Scientist: What surface does this nanobody cover on its target, a DUF4258 domain-containing protein from Sphingomonadaceae?

The target sequence is MIGTHYAVNAPMTNHALCRQQQRSIPQAVIDALLDFGERRPAGDGAESVYFTKRTWRRFASYVGVAVKGFERYRSCYVIEARDGTIVTAAFRH

The starting nanobody is QVQLQESGGGLVQAGGSLRLSCAASGRTSSNRVMGWFRKAPGKEREFVAAIRLISGGTYYADSVKGRFAFSRDNAKNTVYLQMNSLKPEDTAVYYCVAARPSSYYFRKPEFYDYWGQGTQVTVSS

Co-folded model of the target and the binder:
Amino acid sequence: MIGTHYAVNAPMTNHALCRQQQRSIPQAVIDALLDFGERRPAGDGAESVYFTKRTWRRFASYVGVAVKGFERYRSCYVIEARDGTIVTAAFRH
Amino acid sequence: QVQLQESGGGLVQAGGSLRLSCAASGRTSSNRVMGWFRKAPGKEREFVAAIRLISGGTYYADSVKGRFAFSRDNAKNTVYLQMNSLKPEDTAVYYCVAARPSSYYFRKPEFYDYWGQGTQVTVSS
Repeated sequence: MIGTHYAVNAPMTNHALCRQQQRSIPQAVIDALLDFGERRPAGDGAESVYFTKRTWRRFASYVGVAVKGFERYRSCYVIEARDGTIVTAAFRH
Repeated sequence: QVQLQESGGGLVQAGGSLRLSCAASGRTSSNRVMGWFRKAPGKEREFVAAIRLISGGTYYADSVKGRFAFSRDNAKNTVYLQMNSLKPEDTAVYYCVAARPSSYYFRKPEFYDYWGQGTQVTVSS
């Protein structure tokens, strides 16, 4: 059963979708984002951390052929709190 | 295996400065975070500062922010903690720490794989 919902009349909340995405993103991807990602302010001292074309190329150069296993995560981002806590890990549109 | 050797501790008057050093040796290429914890008598180990080795990003405990500065020697596997405006409350044994890629937990002591022997810092009033 699919269409607009797996449970057609009970859509997932934004919170549940966020938790689902976080569980599917490997720690190695989060580490790569923190090490190589572009950073922008996200409020309250937090930063949004994500790959651009340039930072992805730098990451790819660093890991070499192993980057092939990471390509599906190119659209991932994290929100890192001021104290270094990862509050969000998800895919971008 | 990684070995961490701290140096630079000592006795200093309140308001003074010290510079701690930590040299890493062994299989250091897998380390992604280095940092400092401290332990005062009667207290649990407390996070002080960390640096992400690839990005150079630094993180500080609120109690030391603006007074302590983390840096590193690009030519060596050595990190430094410049401690300025020292207070009696900063008295503790300071431990250099290093961690592999689980960096988002770096504020908790149980996530660090490698610990130095510690160097005593004593700030007299």

Colleague: It covers a helical face bearing the target's Gln27, Asp31, Leu34 and Asp35, and extends to strand residues Arg39 and Glu80 and the loop around Gly84. Numbering runs sequentially along each chain, not by an antibody scheme. All the structures and outcomes here are model predictions, plausible but untested.

Scientist: The first step is Ser55Tyr in the binder's CDR2, where the serine rests against the target's Asp35. What happens?

Colleague: It ranks higher and becomes the running best. The tyrosine still meets Asp35 and also reaches the target's Arg39, probably because its ring spans a gap that serine cannot. The binder's Ser102 also comes into contact with the target's Asp31.

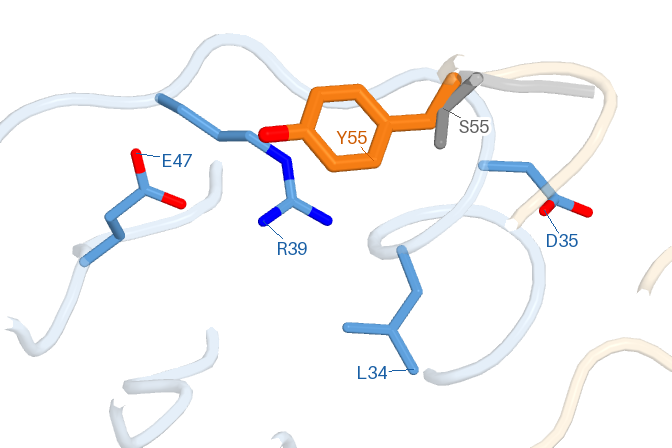
Ser55Tyr is shown near the target's Asp35 and Arg39, with the old side chain gray, the new one orange and target residues blue. Throughout, dashed lines are the polar contacts of just the one model drawn; the text goes by what most predictions agree on, which may be fewer bonds.

Scientist: Next come Tyr55Phe and, in CDR3, Ser102Arg. The tyrosine lies against the target's Asp35 and Arg39, while the serine touches Asp31 and hydrogen bonds to Asp35.

Colleague: Together they bring a large predicted loss, and the model cannot place the binder reliably. Phenylalanine lacks a hydroxyl that may suit these charged neighbors, and arginine may be too long to replace a small serine. Either could be responsible.

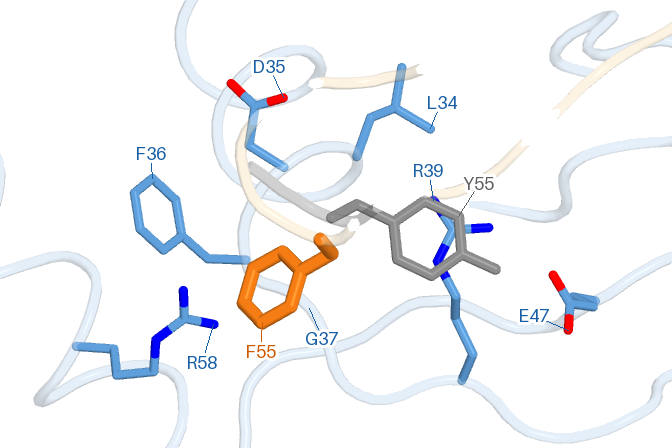
Tyr55Phe is overlaid on the earlier pose, near the target's Asp35 and Arg39.

Scientist: What about Arg52Trp in CDR2? The arginine leans on the target's Leu34 and forms a salt bridge with Glu80, though it sits near the like-charged Arg39.

Colleague: That ranks far lower, with no dependable binding arrangement. Tryptophan removes the possible repulsion but cannot form the salt bridge, which I infer matters more.

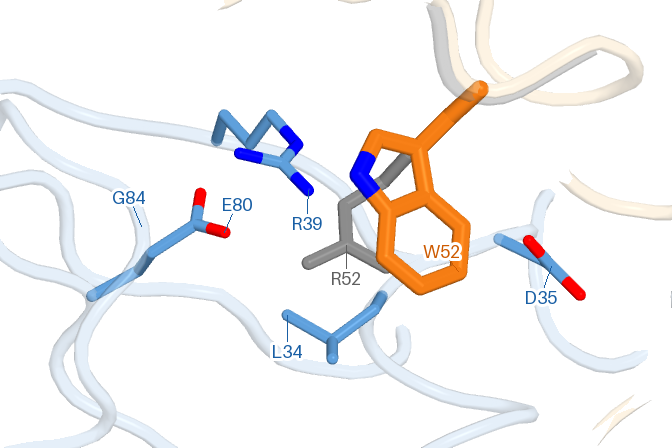
Arg52Trp is overlaid on the earlier pose, beside the target's Leu34, Arg39 and Glu80.

Scientist: In CDR3, Arg107 touches the target's Asp83 and hydrogen bonds to its backbone. How does Arg107Lys fare?

Colleague: The predicted loss is large. Lysine still touches Asp83, but the hydrogen bond disappears and the binder shifts. Charge alone seems insufficient here, perhaps because arginine's longer reach and flat guanidinium group suit that backbone contact.

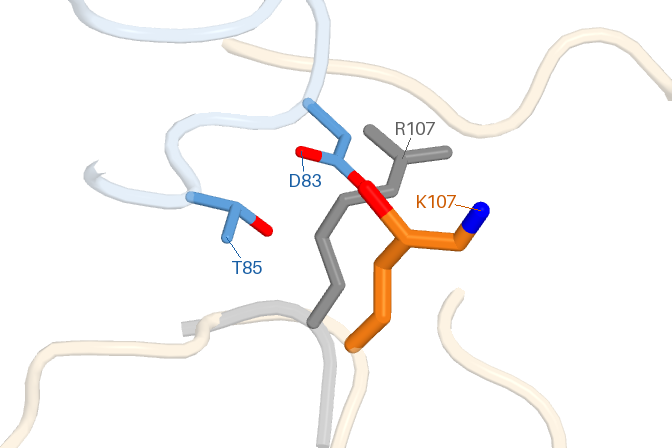
Arg107Lys is shown near the target's Asp83 and Thr85, with the old binder overlaid on the new pose.

Scientist: Now take Tyr59Phe with Ser102Gly. In CDR2, Tyr59 hydrogen bonds to the target's Glu80 and rests on Glu80 and Gly84. Ser102 contacts the target's Asp31 and Asp35.

Colleague: The pair ranks much lower, and the binder moves. Phe59 only grazes the target's Arg39, while Gly102 makes a backbone hydrogen bond to Asp31. The binder's framework Lys65 leaves the like-charged target Arg82, without rescuing the design. Both substitutions remove a hydroxyl that bonds to an acid, a likely cost that I cannot divide between them.

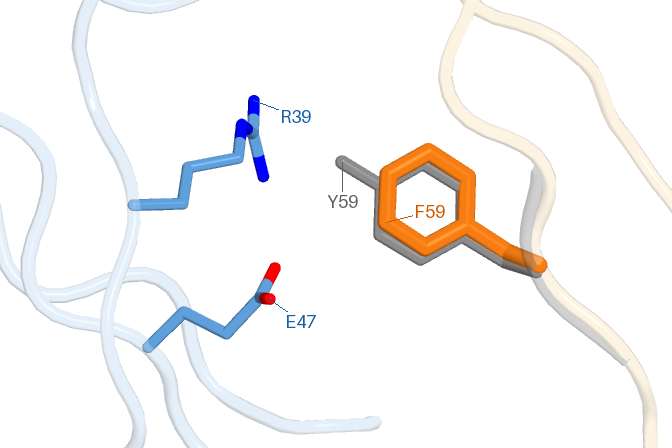
Tyr59Phe is shown near the target's Arg39 and Glu47, with the old binder overlaid on the new pose.

Scientist: And Ile54Tyr with Tyr104Phe? Ile54 in CDR2 nestles against the target's Asp35, Phe36 and Tyr62, and Tyr104 in CDR3 against Gln27, Ile30 and Ile86.

Colleague: A large predicted loss follows, and the binder's placement becomes uncertain. A tyrosine ring may crowd the space that isoleucine fills, but this step cannot separate that from the missing hydroxyl at 104.

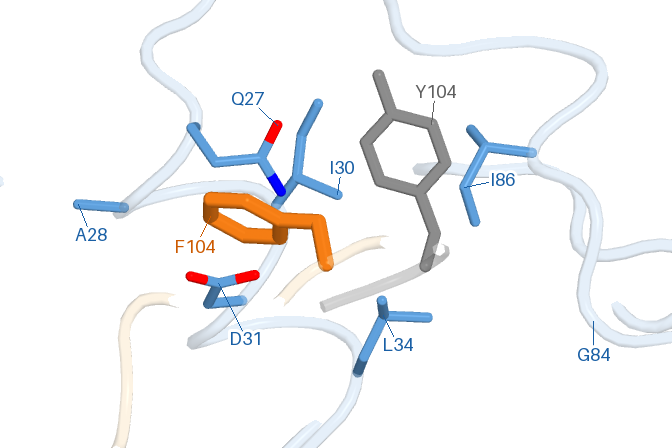
Tyr104Phe is overlaid on the earlier pose, near the target's Gln27, Ile30 and Ile86.

Scientist: Back at the binder's position 55, tyrosine meets the target's Asp35 and Arg39. What does Tyr55Trp do?

Colleague: It ranks far below the running best, with no trustworthy complex to inspect. Being aromatic is apparently not enough. The larger indole may fit poorly, and it offers a different polar group.

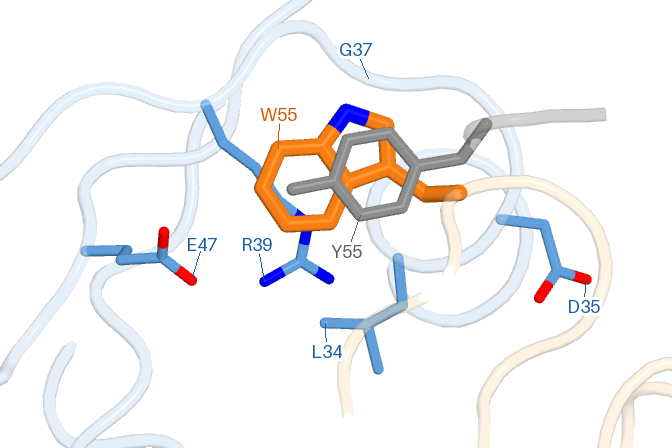
Tyr55Trp is shown with the target's Leu34, Asp35 and Arg39.

Scientist: The following step is Arg32Lys in CDR1. The arginine starts out in a salt bridge with the target's Asp35, and in the running best it touches and hydrogen bonds to Tyr62.

Colleague: The model predicts a large loss and settles on no clear arrangement. Lysine keeps the charge, so the likely difference is arginine's broad tip, which can lie against a ring while donating hydrogen bonds.

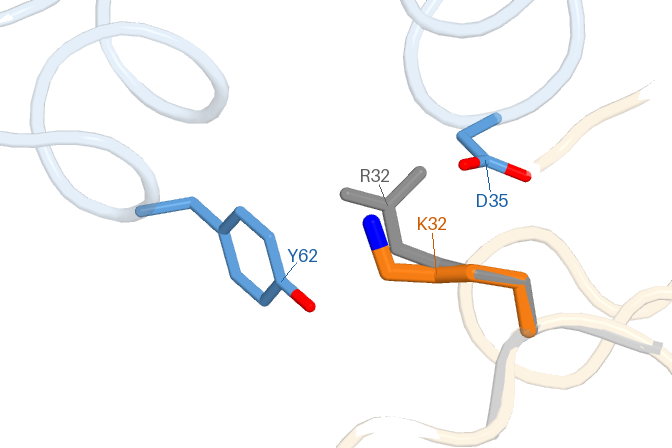
Arg32Lys is overlaid on the earlier pose, beside the target's Asp35 and Tyr62.

Scientist: Suppose Arg52Ser comes with Ile54Met. Arg52 pairs with the target's Glu80, and Ile54 sits against Asp35, Phe36 and Tyr62.

Colleague: That design ranks much lower and cannot be positioned with confidence. Serine gives up the salt bridge, and flexible methionine may fill the space less well than branched isoleucine. Their separate effects are unknown.

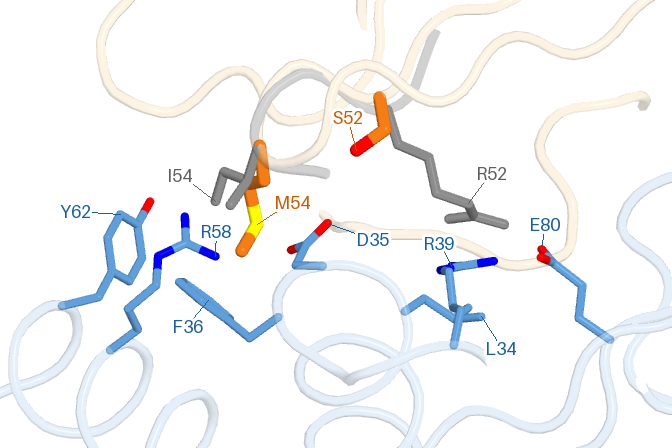
Arg52Ser and Ile54Met are overlaid on the earlier pose, near the target's Leu34, Phe36, Tyr62 and Glu80.

Scientist: How about Tyr59Asp alone, replacing the ring that lies against the target's Gly84 and hydrogen bonds to Glu80?

Colleague: It is a large predicted loss, leaving the binding mode unresolved. Aspartate is probably too short to cover that surface, and it brings a negative charge toward the acidic Glu80.

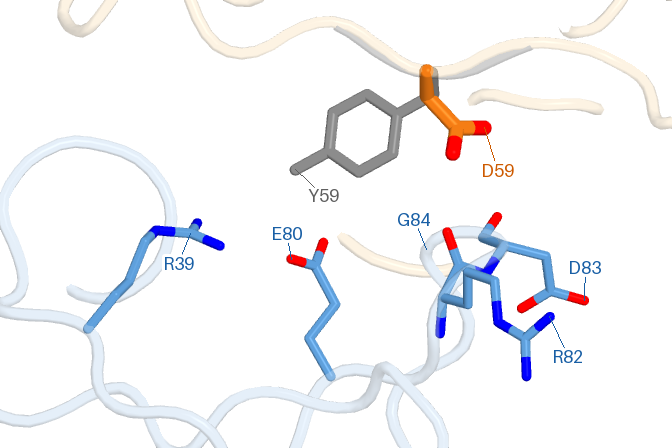
Tyr59Asp is overlaid on the earlier pose, near the target's Glu80, Asp83 and Gly84.

Scientist: Then there is Arg52Tyr, again at the residue that touches the target's Leu34 and pairs with Glu80.

Colleague: It also ranks far lower, without a credible placement. Tyrosine could donate a hydrogen bond, but like tryptophan and serine it is uncharged. The pattern suggests that Glu80 favors a long, positive partner.

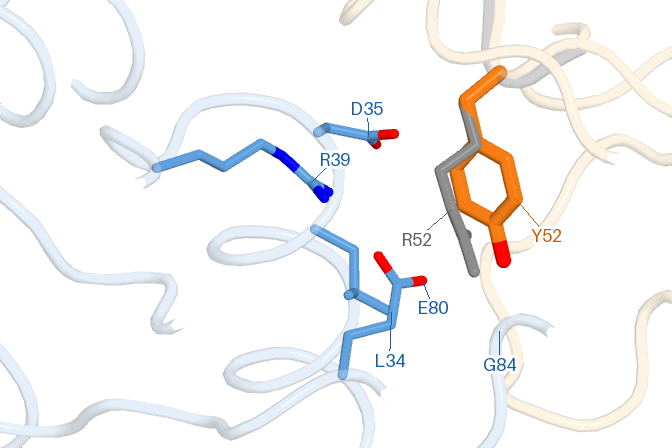
Arg52Tyr is overlaid on the earlier pose, beside the target's Leu34, Arg39 and Glu80.

Scientist: What if Arg52Trp and Tyr59Trp are combined? Both original residues engage the target's Glu80, by a salt bridge and a hydrogen bond respectively.

Colleague: The predicted loss is large, and no convincing complex emerges. Arg52Trp already ranks far lower alone, so this says little about tryptophan at 59, except that it does not compensate.

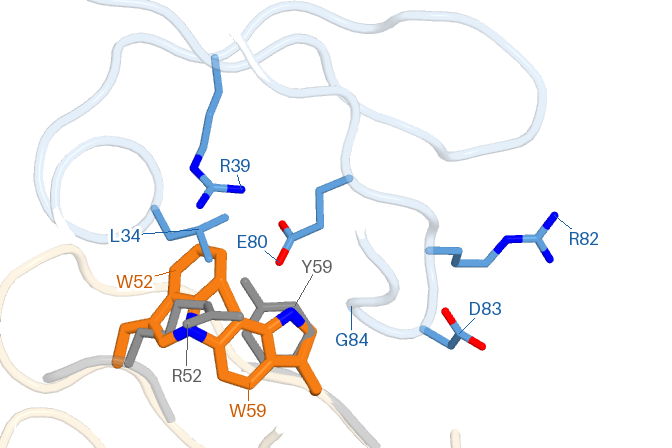
Arg52Trp and Tyr59Trp are overlaid on the earlier pose, near the target's Arg39, Glu80 and Gly84.

Scientist: Tyr55Lys puts a positive charge where the ring touches the target's Asp35 and Arg39. How does that rank?

Colleague: Far lower, with the binder's position in doubt. Lysine might attract Asp35, but it could repel Arg39 and has no flat face to offer. Among the residues tried here, tyrosine seems to have the most suitable mix of shape and polarity.

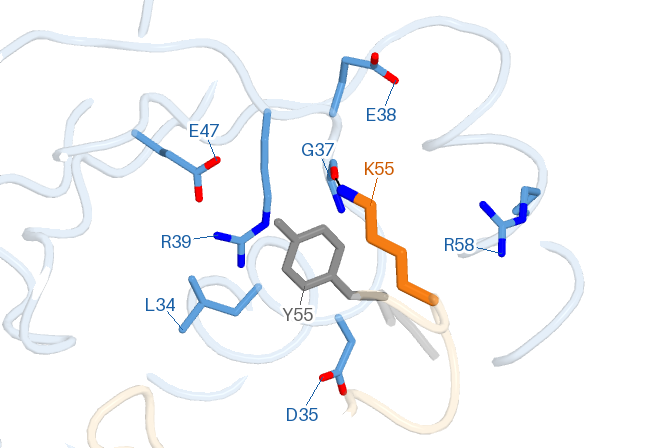
Tyr55Lys is shown with the target's Asp35, Arg39 and Glu47.

Scientist: In CDR3, Phe106 lies against the target's Gly84. What comes of Phe106Ser?

Colleague: A large predicted loss, again without a reliable arrangement. Glycine leaves its backbone open to a flat ring, and serine is probably too small to cover it. The phenylalanine may also support the binder's loop.

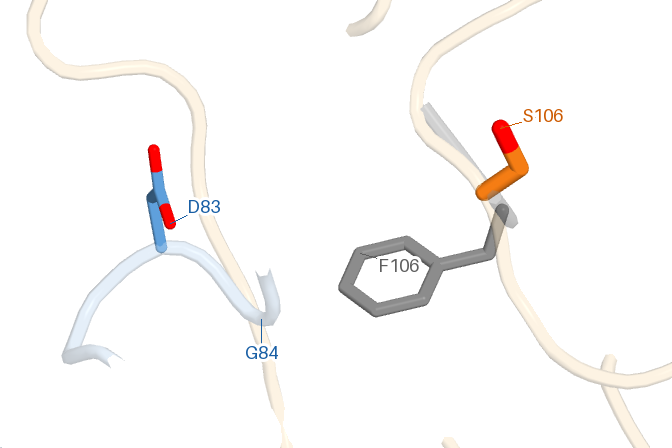
Phe106Ser is overlaid on the earlier pose, next to the target's Asp83 and Gly84.

Scientist: Tyr105Asn and Phe111His are also in CDR3, though neither original residue touches the target consistently. What is the result?

Colleague: The pair ranks higher and joins Tyr55 in the running best. Neither new residue makes a lasting target contact, so the contacts do not explain the gain. A change in loop shape is possible, and neither substitution can be credited alone.

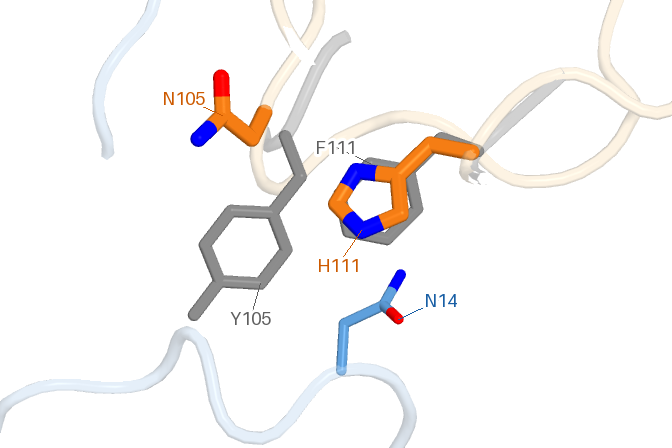
Tyr105Asn and Phe111His are shown with the target's Asn14, with the old binder overlaid on the new pose.

Scientist: On that design, the binder's Tyr104 touches and hydrogen bonds to the target's Gln27. What does Tyr104Ile do?

Colleague: It gives a predicted gain and is carried forward. Isoleucine has no stable target contact, but the binder shifts. Its Arg52 gains a hydrogen bond to the backbone of the target's Gly84, and the backbone of its Ser102 bonds to Asp31. Removing the ring may let these other residues seat better.

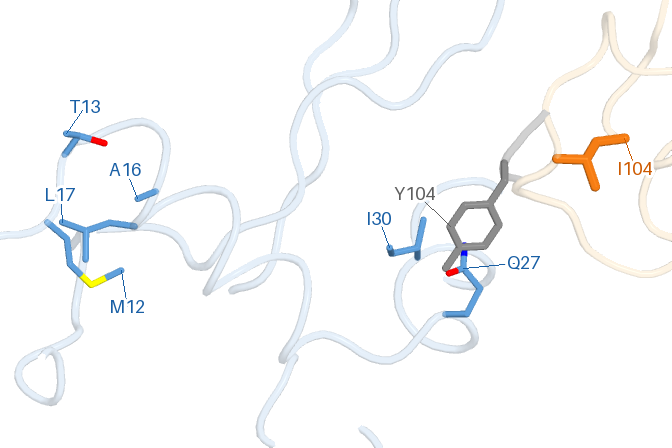
Tyr104Ile is shown with target residues including Leu17, Gln27 and Ile30.

Scientist: Which design is best overall?

Colleague: The one carrying Ser55Tyr, Tyr104Ile, Tyr105Asn and Phe111His. It ranks far higher than the start, and its interface is confidently predicted.

Its sequence is QVQLQESGGGLVQAGGSLRLSCAASGRTSSNRVMGWFRKAPGKEREFVAAIRLIYGGTYYADSVKGRFAFSRDNAKNTVYLQMNSLKPEDTAVYYCVAARPSSINFRKPEHYDYWGQGTQVTVSS

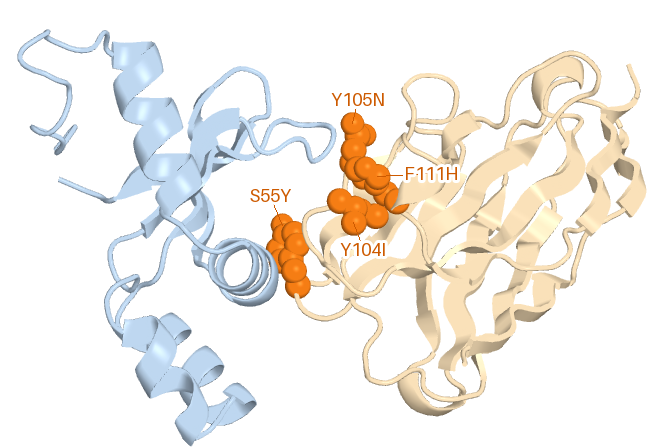
The final complex shows the target in pale blue, the binder in pale orange and the side chains that differ from the start as orange spheres.

Scientist: So what does this target want from a binder?

Colleague: The predictions favor hydrogen bond donors for its acids, with well-fitted side chains around them. The binder's Arg52 and Tyr59 engage the target's Glu80, Arg32 links to Asp35 and Tyr62, and the small, polar Ser102 and Ser103 together bond to Gln27, Asp31 and Asp35. Tyr55 spans the target's Asp35 and Arg39, Ile54 fits against Phe36 and Tyr62, and Phe106 covers Gly84. The case for Ile54 and the serines is less direct, since none is changed alone.

The predictions disfavor replacing the binder's Arg52 with a neutral residue, placing an acid at 59, shrinking Phe106, or using tryptophan or lysine at 55. Lysine is also a poor stand-in for arginine at 32 and 107, although Arg107 is not among the final design's contacts. The room for change appears to lie in CDR3, where isoleucine at 104, and asparagine at 105 together with histidine at 111, are favored over the original aromatic residues even without steady contact with the target.